Client: The target is a DsrE family protein from an unclassified Caldivirga.

Target sequence: MVKVLFLIMSGDQKMDLALRMAAASVANKRFDDLKVIFFGPSQERLLNLQGQAKEDFDMLLKSGNVDSACVNYAKGKGIDSSLLKLKLDLKPAGDRLAYYVNNGYQVLTF

Starting antibody Fv: VH: QVQLVQSGAEVKKPGASVKVSCKASGYTFTGDDMHWVRQAPGQRPEWMGWISTSSDETKYSQKFQDRVNLTRDTSASTVFMELINLRFEDTAIYYCIRDTPDQPWGQGTLVTVSS VL: EIVLTQSPLSLPVTLGQPASISCRSSQDSDDEDEVYFMNWFQQRPGQSPRRLIYKDDMRVSGVPDRFSGSGSGTDFTLRISRVEAEDIGVYYCMQSSPDLQTFGQGTRLEIK

Structure prediction before any mutation:
Amino acid sequence: MVKVLFLIMSGDQKMDLALRMAAASVANKRFDDLKVIFFGPSQERLLNLQGQAKEDFDMLLKSGNVDSACVNYAKGKGIDSSLLKLKLDLKPAGDRLAYYVNNGYQVLTF
Amino acid sequence: QVQLVQSGAEVKKPGASVKVSCKASGYTFTGDDMHWVRQAPGQRPEWMGWISTSSDETKYSQKFQDRVNLTRDTSASTVFMELINLRFEDTAIYYCIRDTPDQPWGQGTLVTVSS
Amino acid sequence: EIVLTQSPLSLPVTLGQPASISCRSSQDSDDEDEVYFMNWFQQRPGQSPRRLIYKDDMRVSGVPDRFSGSGSGTDFTLRISRVEAEDIGVYYCMQSSPDLQTFGQGTRLEIK
């Protein structure tokens, strides 16, 4: 099976659907590995997630399937401390994306 | 499998310097930061600093900032820790550490400072 | 400067019984300017430390579920629900931020 990276950028319902699909994919072992990077507007939406999307995010975080959110975007928006309190790692998104691509992950963008 | 392989043990005199290498394998070198920690015999680990493997950005603990230099060679998948003006209390095992949740440690490099 | 105080420093236990190790920090983990997390490490004799718990209460993959971390603010605890022979070693708490890691003095866990 393949390894996938969910690059979640959208700060709207598209993000919620991506989280639902990621959480379901982990629970059903659809891939050899699944990682999530948050980059851009999705990082702001993380601070206000509710309902199923919040549950899906919390499950993905607890299971080690969330890699990071972008540190530069977070600092530029002044939300870096708030995102760290969600127990996210903050890293340069470009470096993390390159890491996964160079390790054979297929990238899915939302 | 992820491996961090460090250079061999060193014996140095006070006032000398030492440069310890840490070669990464089993993953793509750039993208994860590398930390350095030392542990003197019978003592707690002591954090020395970190280096970005992507940008060369570094942070050093206040205790070591005037004596430690962290560098990287991306073509060799290697980070280096140089400690100058060695003292007897610098005798310790020095570890490189990959900044991931499981935080793999290198095998350690014993640096002995003796006259 | 951050100071971590572990207690006890020596912890003799009976196999199969629970064990708890406390770590008190001079730095509140929920500081307004910086976010700090507690970590717990196990160092078996002759080995490098390995991380068991990160971000206060998150268990590293492959660490048995008998290990758990809890706490907030300045007071943190590592619990082992049932001690096994392989759990012998020294346990360190470590408080981290992006710019600083500080280790506690260690707790030696031994079988009675």

Consultant: All structures here are models, and every effect on binding is predicted from them rather than measured.

Client: Numbering each chain sequentially, does VL D30Q increase binding, decrease it or leave it unchanged?

Consultant: Predicted binding is essentially unchanged. In CDR-L1, D30 only grazes target K85, and glutamine makes no lasting contact, so this charge seems to matter little. The starting design remains the baseline.

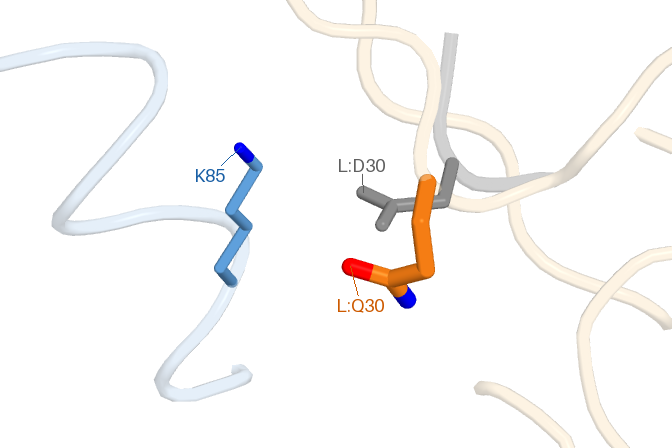
VL D30Q near target K85, with the old side chain gray, the new one orange and target residues blue. Here and below, any dashes link polar atoms that lie close in one sampled model; the text follows the consensus of the predictions, so the two can differ.

Client: How would you characterise VH S54R + VL F37Y?

Consultant: Unfavourable: predicted binding suffers. In CDR-H2, position 54 trades a hydrogen bond to target D95 for packing and a salt bridge there. In CDR-L1, F37 rests against target L84 and K87; tyrosine keeps the K87 contact but hydrogen-bonds to the L84 backbone instead. Meanwhile, VH D32 loses its salt bridges to target K91 and R96, which may outweigh the gains.

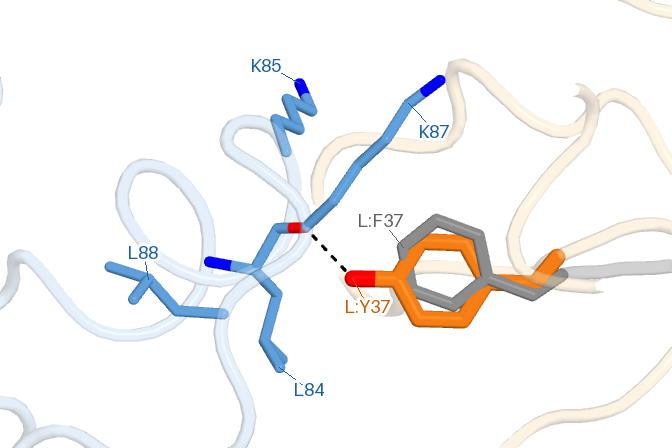
VL F37Y beside target L84, K85, K87 and L88.

Client: What does VH R98S + VL F37S do to the interaction?

Consultant: It is predicted to loosen it. R98, in CDR-H3, lightly touches target Y99, while F37 covers target L84 and K87. The mutant cannot be placed reliably, so its contacts are unknown. Small serines plausibly leave gaps, but either mutation could be responsible.

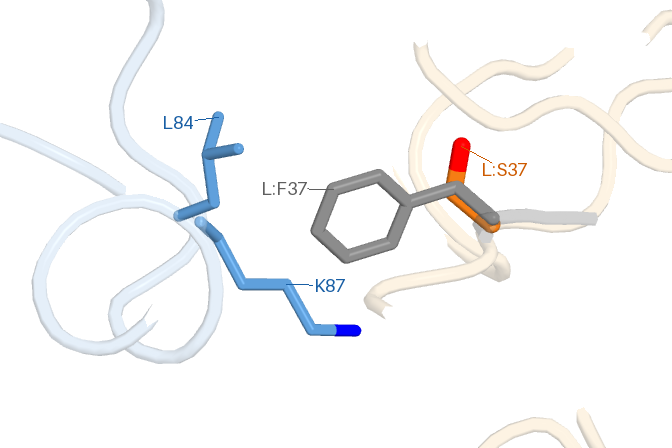
VL F37S with target L84 and K87.

Client: Is VH Q103H a favourable change?

Consultant: It is predicted to be neutral. Neither residue makes steady contact with the target from this CDR-H3 position, and the baseline stays.

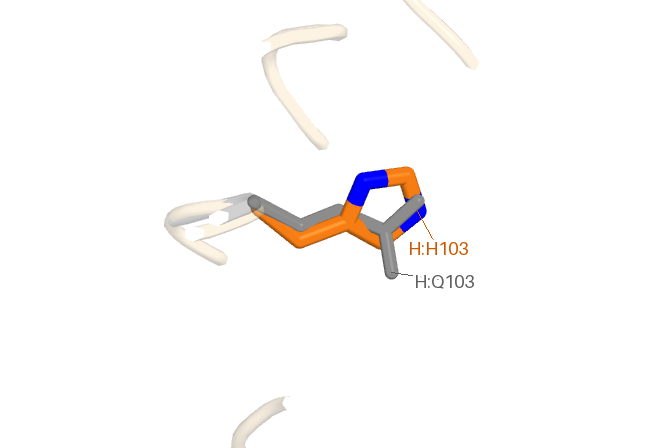
VH Q103H, with no target residue close enough to draw.

Client: Would VL F37H + VL D57N compromise the hold on the target?

Consultant: Yes, the models suggest so. Histidine is more polar than the ring that lies against target L84 and K87, and asparagine removes the charge behind the salt bridge from CDR-L2 to K87. Both could hurt, though no dependable pose emerges to show how.

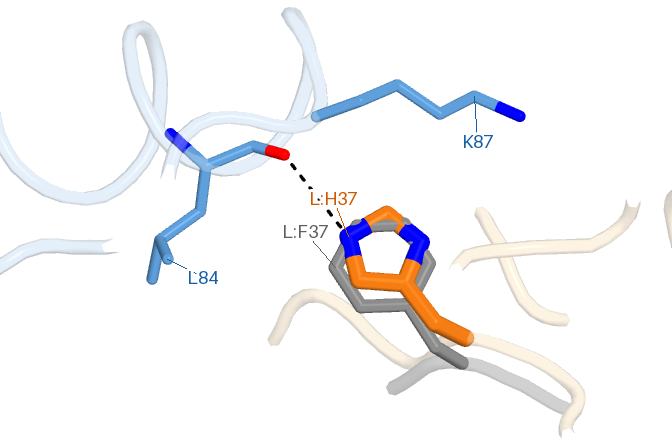
VL F37H alongside target L84 and K87.

Client: How does VH T30I + VL M58F compare with the baseline in affinity?

Consultant: It outperforms it in prediction and becomes the baseline. In CDR-H1, I30 brushes target Y99, where threonine had no steady contact. In CDR-L2, F58 keeps methionine's packing on target L61 and K87 and adds K62; a broad ring may suit leucine and the hydrocarbon stems of lysines.

The gain cannot be assigned to either mutation alone. It comes despite losing the VH D32 salt bridge to target K91, the VH S54 hydrogen bond to target D95 and the VL V35 contact with target S81.

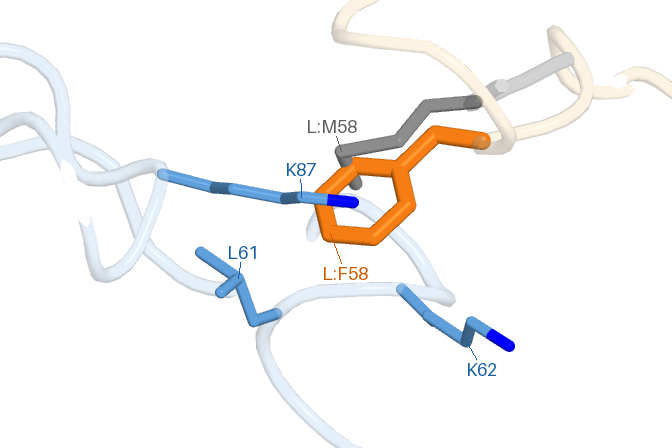
VL M58F among target L61, K62 and K87.

Client: Classify the effect of VH G31Y + VL D57Y on binding.

Consultant: Greatly decreased, by prediction. The backbone of G31, in CDR-H1, hydrogen-bonds to target R96, and D57 pairs with target K87. Tyrosines might crowd the first site and cannot supply the charge at the second, but the resulting pose is too uncertain to check.

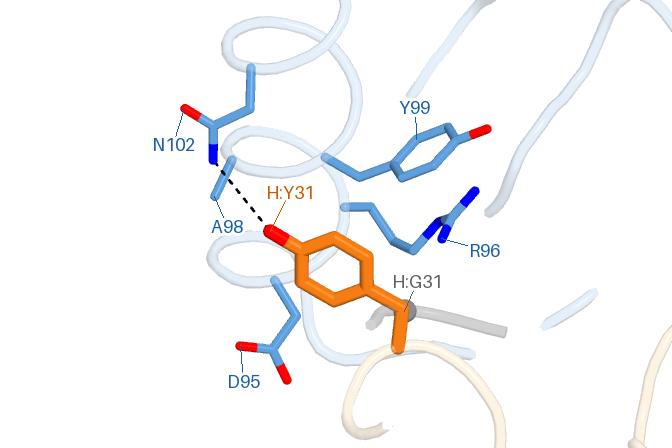
VH G31Y with target D95, R96, A98, Y99 and N102.

Client: Characterise the effect of VL F58L.

Consultant: Unfavourable: modelled binding weakens. Leucine still lies against target K62 and K87 but no longer packs against L61, although VL V35 regains target S81. The larger ring seems better able to span this patch.

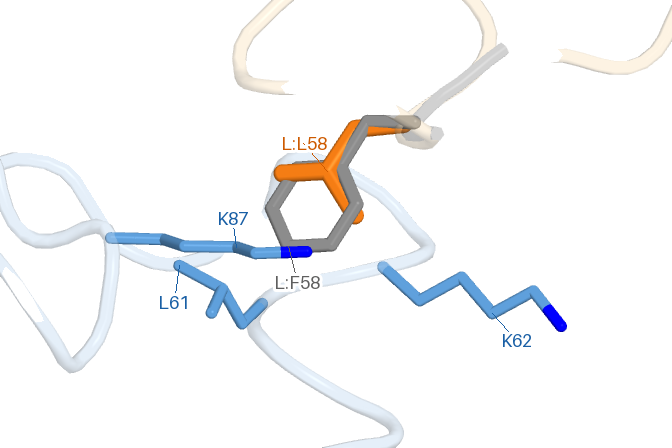
VL F58L facing target L61, K62 and K87.

Client: Say what VL P98I does to the interaction.

Consultant: Nothing notable is predicted. Proline in this CDR-L3 position has no steady target contact, and isoleucine only skims target L84, apparently too lightly to matter. It is not carried forward.

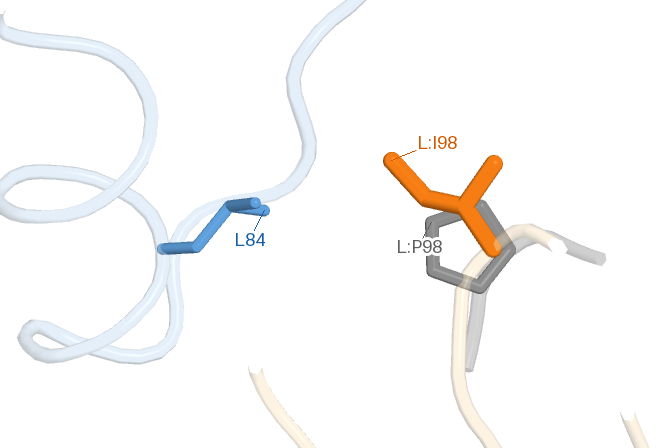
VL P98I near target L84.

Client: Could you say whether VL F58E is favourable?

Consultant: No, it is predicted to be strongly unfavourable, and the models settle on no convincing pose. Phenylalanine packs against target L61, K62 and K87. The lysines might seem to invite an acid, but the result suggests that nonpolar coverage matters more here.

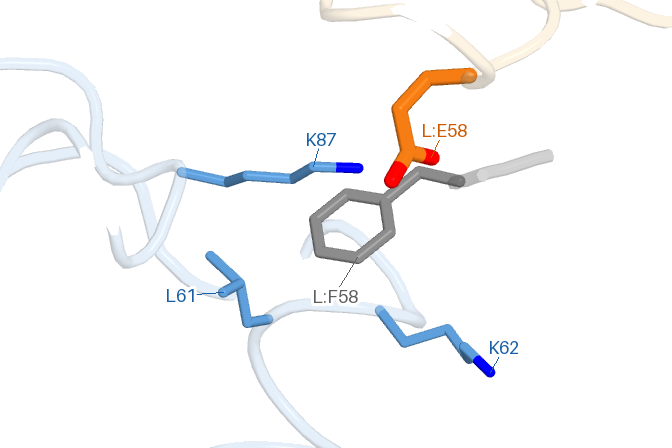
VL F58E with target L61, K62 and K87.

Client: Would VH Y27I compromise the hold?

Consultant: Unlikely; the predicted hold stays about the same. Y27, in CDR-H1, has no steady target contact in this baseline, and isoleucine just reaches target N102. Neighbouring VH T28 loses its hydrogen bond to target N103 at little apparent cost. We keep tyrosine.

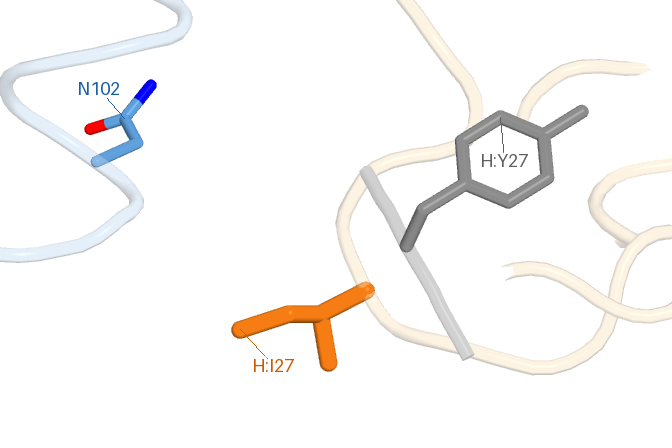
VH Y27I near target N102, with the old binder laid onto the new pose.

Client: How does VL K55Q compare with the baseline?

Consultant: Its predicted affinity falls far short. K55, in CDR-L2, packs against target K87, forms hydrogen bonds with it involving both residues' backbones, and makes a salt bridge to target D89. The glutamine design has no trustworthy pose. Being shorter and uncharged, glutamine probably cannot replace this anchor.

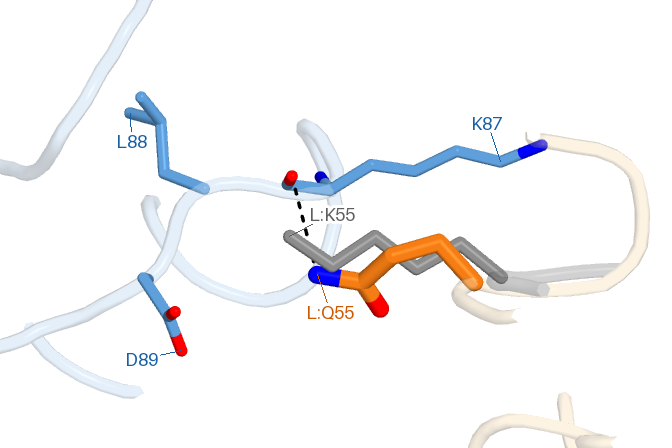
VL K55Q beside target K87, L88 and D89.

Client: Does VH M34F increase binding, decrease it or leave it unchanged?

Consultant: Predicted binding increases, making this the baseline. Neither residue has steady target contact, so the effect is presumably indirect, perhaps through the shape of CDR-H1. VH Y27 now packs against target Y99. VH T28 gives up Y99 and its earlier hydrogen bond to target N103, instead resting against target N102 and hydrogen-bonding to its backbone.

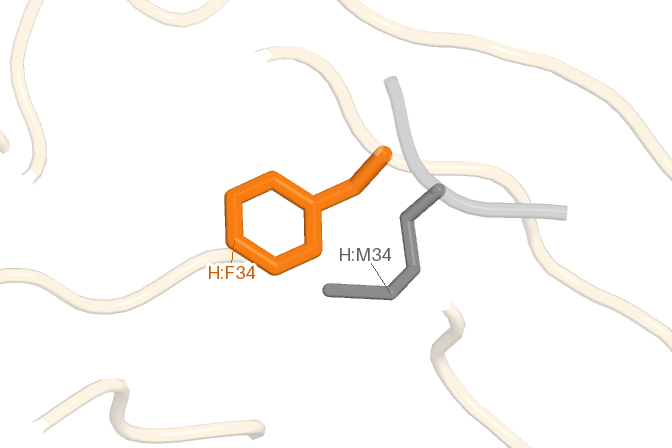
VH M34F, with no target residue near enough to show.

Client: How would you characterise VH D33W?

Consultant: Favourable: predicted binding improves, and this becomes the baseline. Aspartate makes no steady target contact from this CDR-H1 position, whereas tryptophan packs against target K91, P92 and R96. Its wide, flat ring probably suits the proline and the long stems of the basic residues.

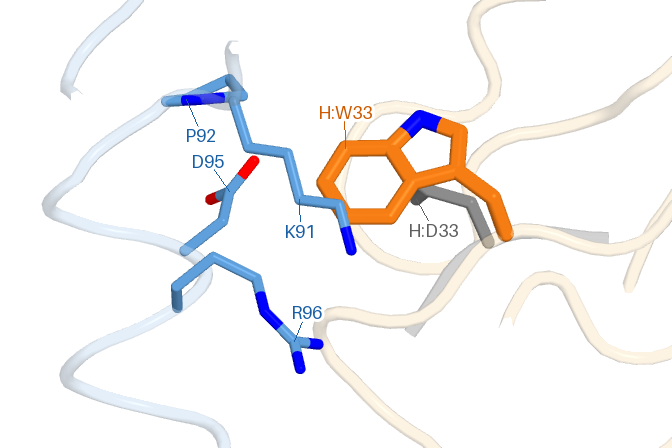
VH D33W with target K91, P92, D95 and R96.

Client: What does VH G31A + VL F58L do to the interaction?

Consultant: It loosens it, according to the models. Alanine keeps the backbone hydrogen bond to target R96 and adds packing on target D95. VH I30 also gains packing on target Y99, VH S54 a hydrogen bond to D95, and VL V35 a contact with target S81. However, leucine only grazes target L61, K62 and K87, which phenylalanine covers. F58L was unfavourable alone, so it may explain the decline without alanine being harmful.

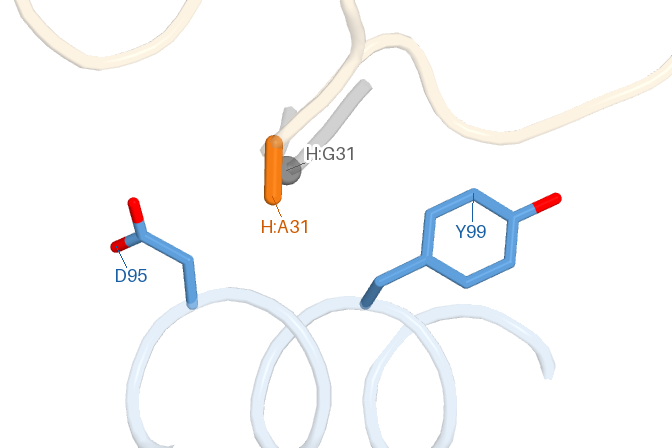
VH G31A near target D95 and Y99.

Client: Is VH Y27A + VH I30L a favourable change?

Consultant: No, the prediction is unfavourable. Y27 lies against target Y99, while alanine only brushes Y99 and N103. Leucine touches Y99 as lightly as isoleucine does. Losing the ring is the likelier cause, though not isolated here; the neutral Y27I result came before M34F brought that ring into contact.

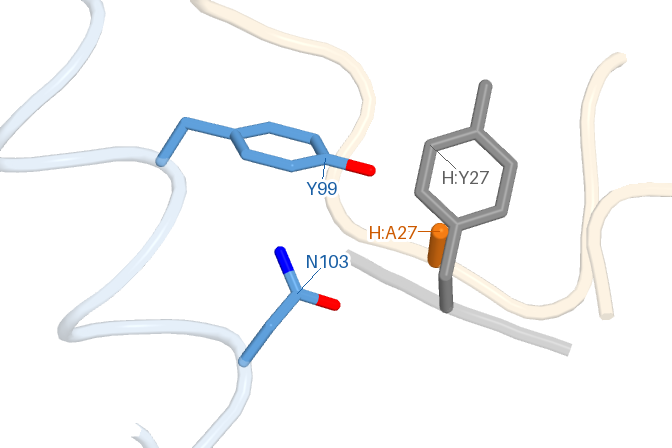
VH Y27A beside target Y99 and N103.

Client: Would VH G31R + VL Y54I compromise the hold?

Consultant: Yes, severely in the prediction. Arginine gains packing and a salt bridge with target D95 but loses glycine's backbone hydrogen bond to target R96. In the VL framework, isoleucine loses tyrosine's faint contact with target G64. These contacts hardly explain so large a drop; crowding at VH 31 or altered support for CDR-L2 might contribute.

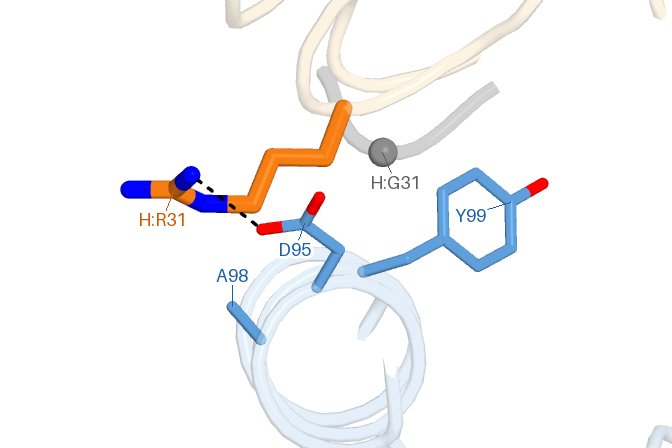
VH G31R with target D95, A98 and Y99.

Client: How does VH R98G + VH D99N compare with the baseline?

Consultant: It falls far short in predicted affinity. R98 hydrogen-bonds to target Y99 in this baseline, and glycine loses that contact. Position 99 only grazes target K91 with either side chain. VH T28 also loses its hydrogen bond to the target N102 backbone, although VH S54 gains one to target D95. Removing both charges and adding a flexible glycine may unsettle CDR-H3.

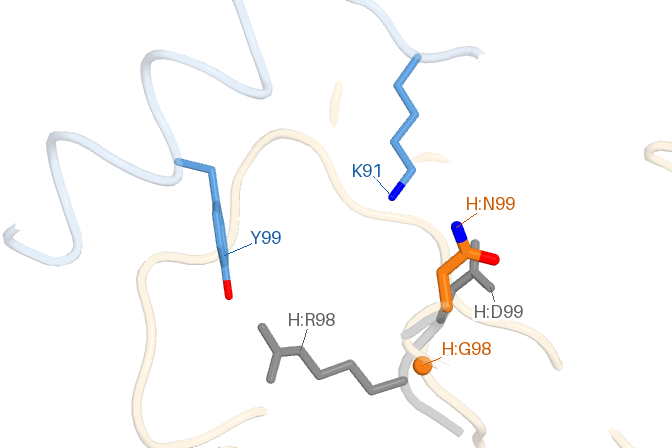
VH R98G + VH D99N with target K91 and Y99.

Client: Which design is best overall?

Consultant: The one carrying VH T30I + VH D33W + VH M34F + VL M58F. It is predicted to bind far better than the starting design, with a confidently modelled interface.

Its sequence: VH: QVQLVQSGAEVKKPGASVKVSCKASGYTFIGDWFHWVRQAPGQRPEWMGWISTSSDETKYSQKFQDRVNLTRDTSASTVFMELINLRFEDTAIYYCIRDTPDQPWGQGTLVTVSS VL: EIVLTQSPLSLPVTLGQPASISCRSSQDSDDEDEVYFMNWFQQRPGQSPRRLIYKDDFRVSGVPDRFSGSGSGTDFTLRISRVEAEDIGVYYCMQSSPDLQTFGQGTRLEIK

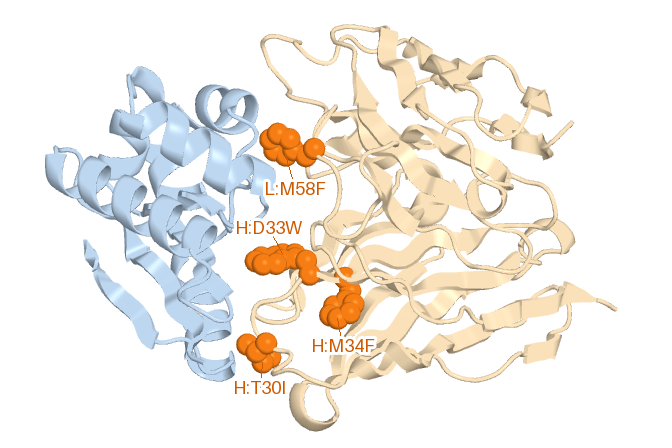
The whole final complex, with the target pale blue, the binder pale orange and side chains that differ from the start as orange spheres.

Client: What does this target want from a binder?

Consultant: The predictions favour aromatic packing supported by specific polar contacts. On VL, they favour phenylalanine at 58 across target L61, K62 and K87, and lysine at 55 engaging target K87 and D89. F37 and D57 also meet K87 and seem worth keeping, though they were only changed in paired mutations. V35 covers target L84 and K85.

On VH, they favour tryptophan at 33 over target K91, P92 and R96, with phenylalanine at 34 helping indirectly. The best model also has Y27 and R98 engaging target Y99, T28 hydrogen-bonding to target N102 and N103, and the G31 backbone bonding to target R96.

The predictions argue against leucine or glutamate at VL 58 and against neutralising VL K55. More tentatively, they discourage bulky residues at VH 31 and small ones at VH 98. Nearby charge is an unreliable guide: both designs that add an arginine salt bridge to target D95 fare worse in prediction, though each carries another mutation.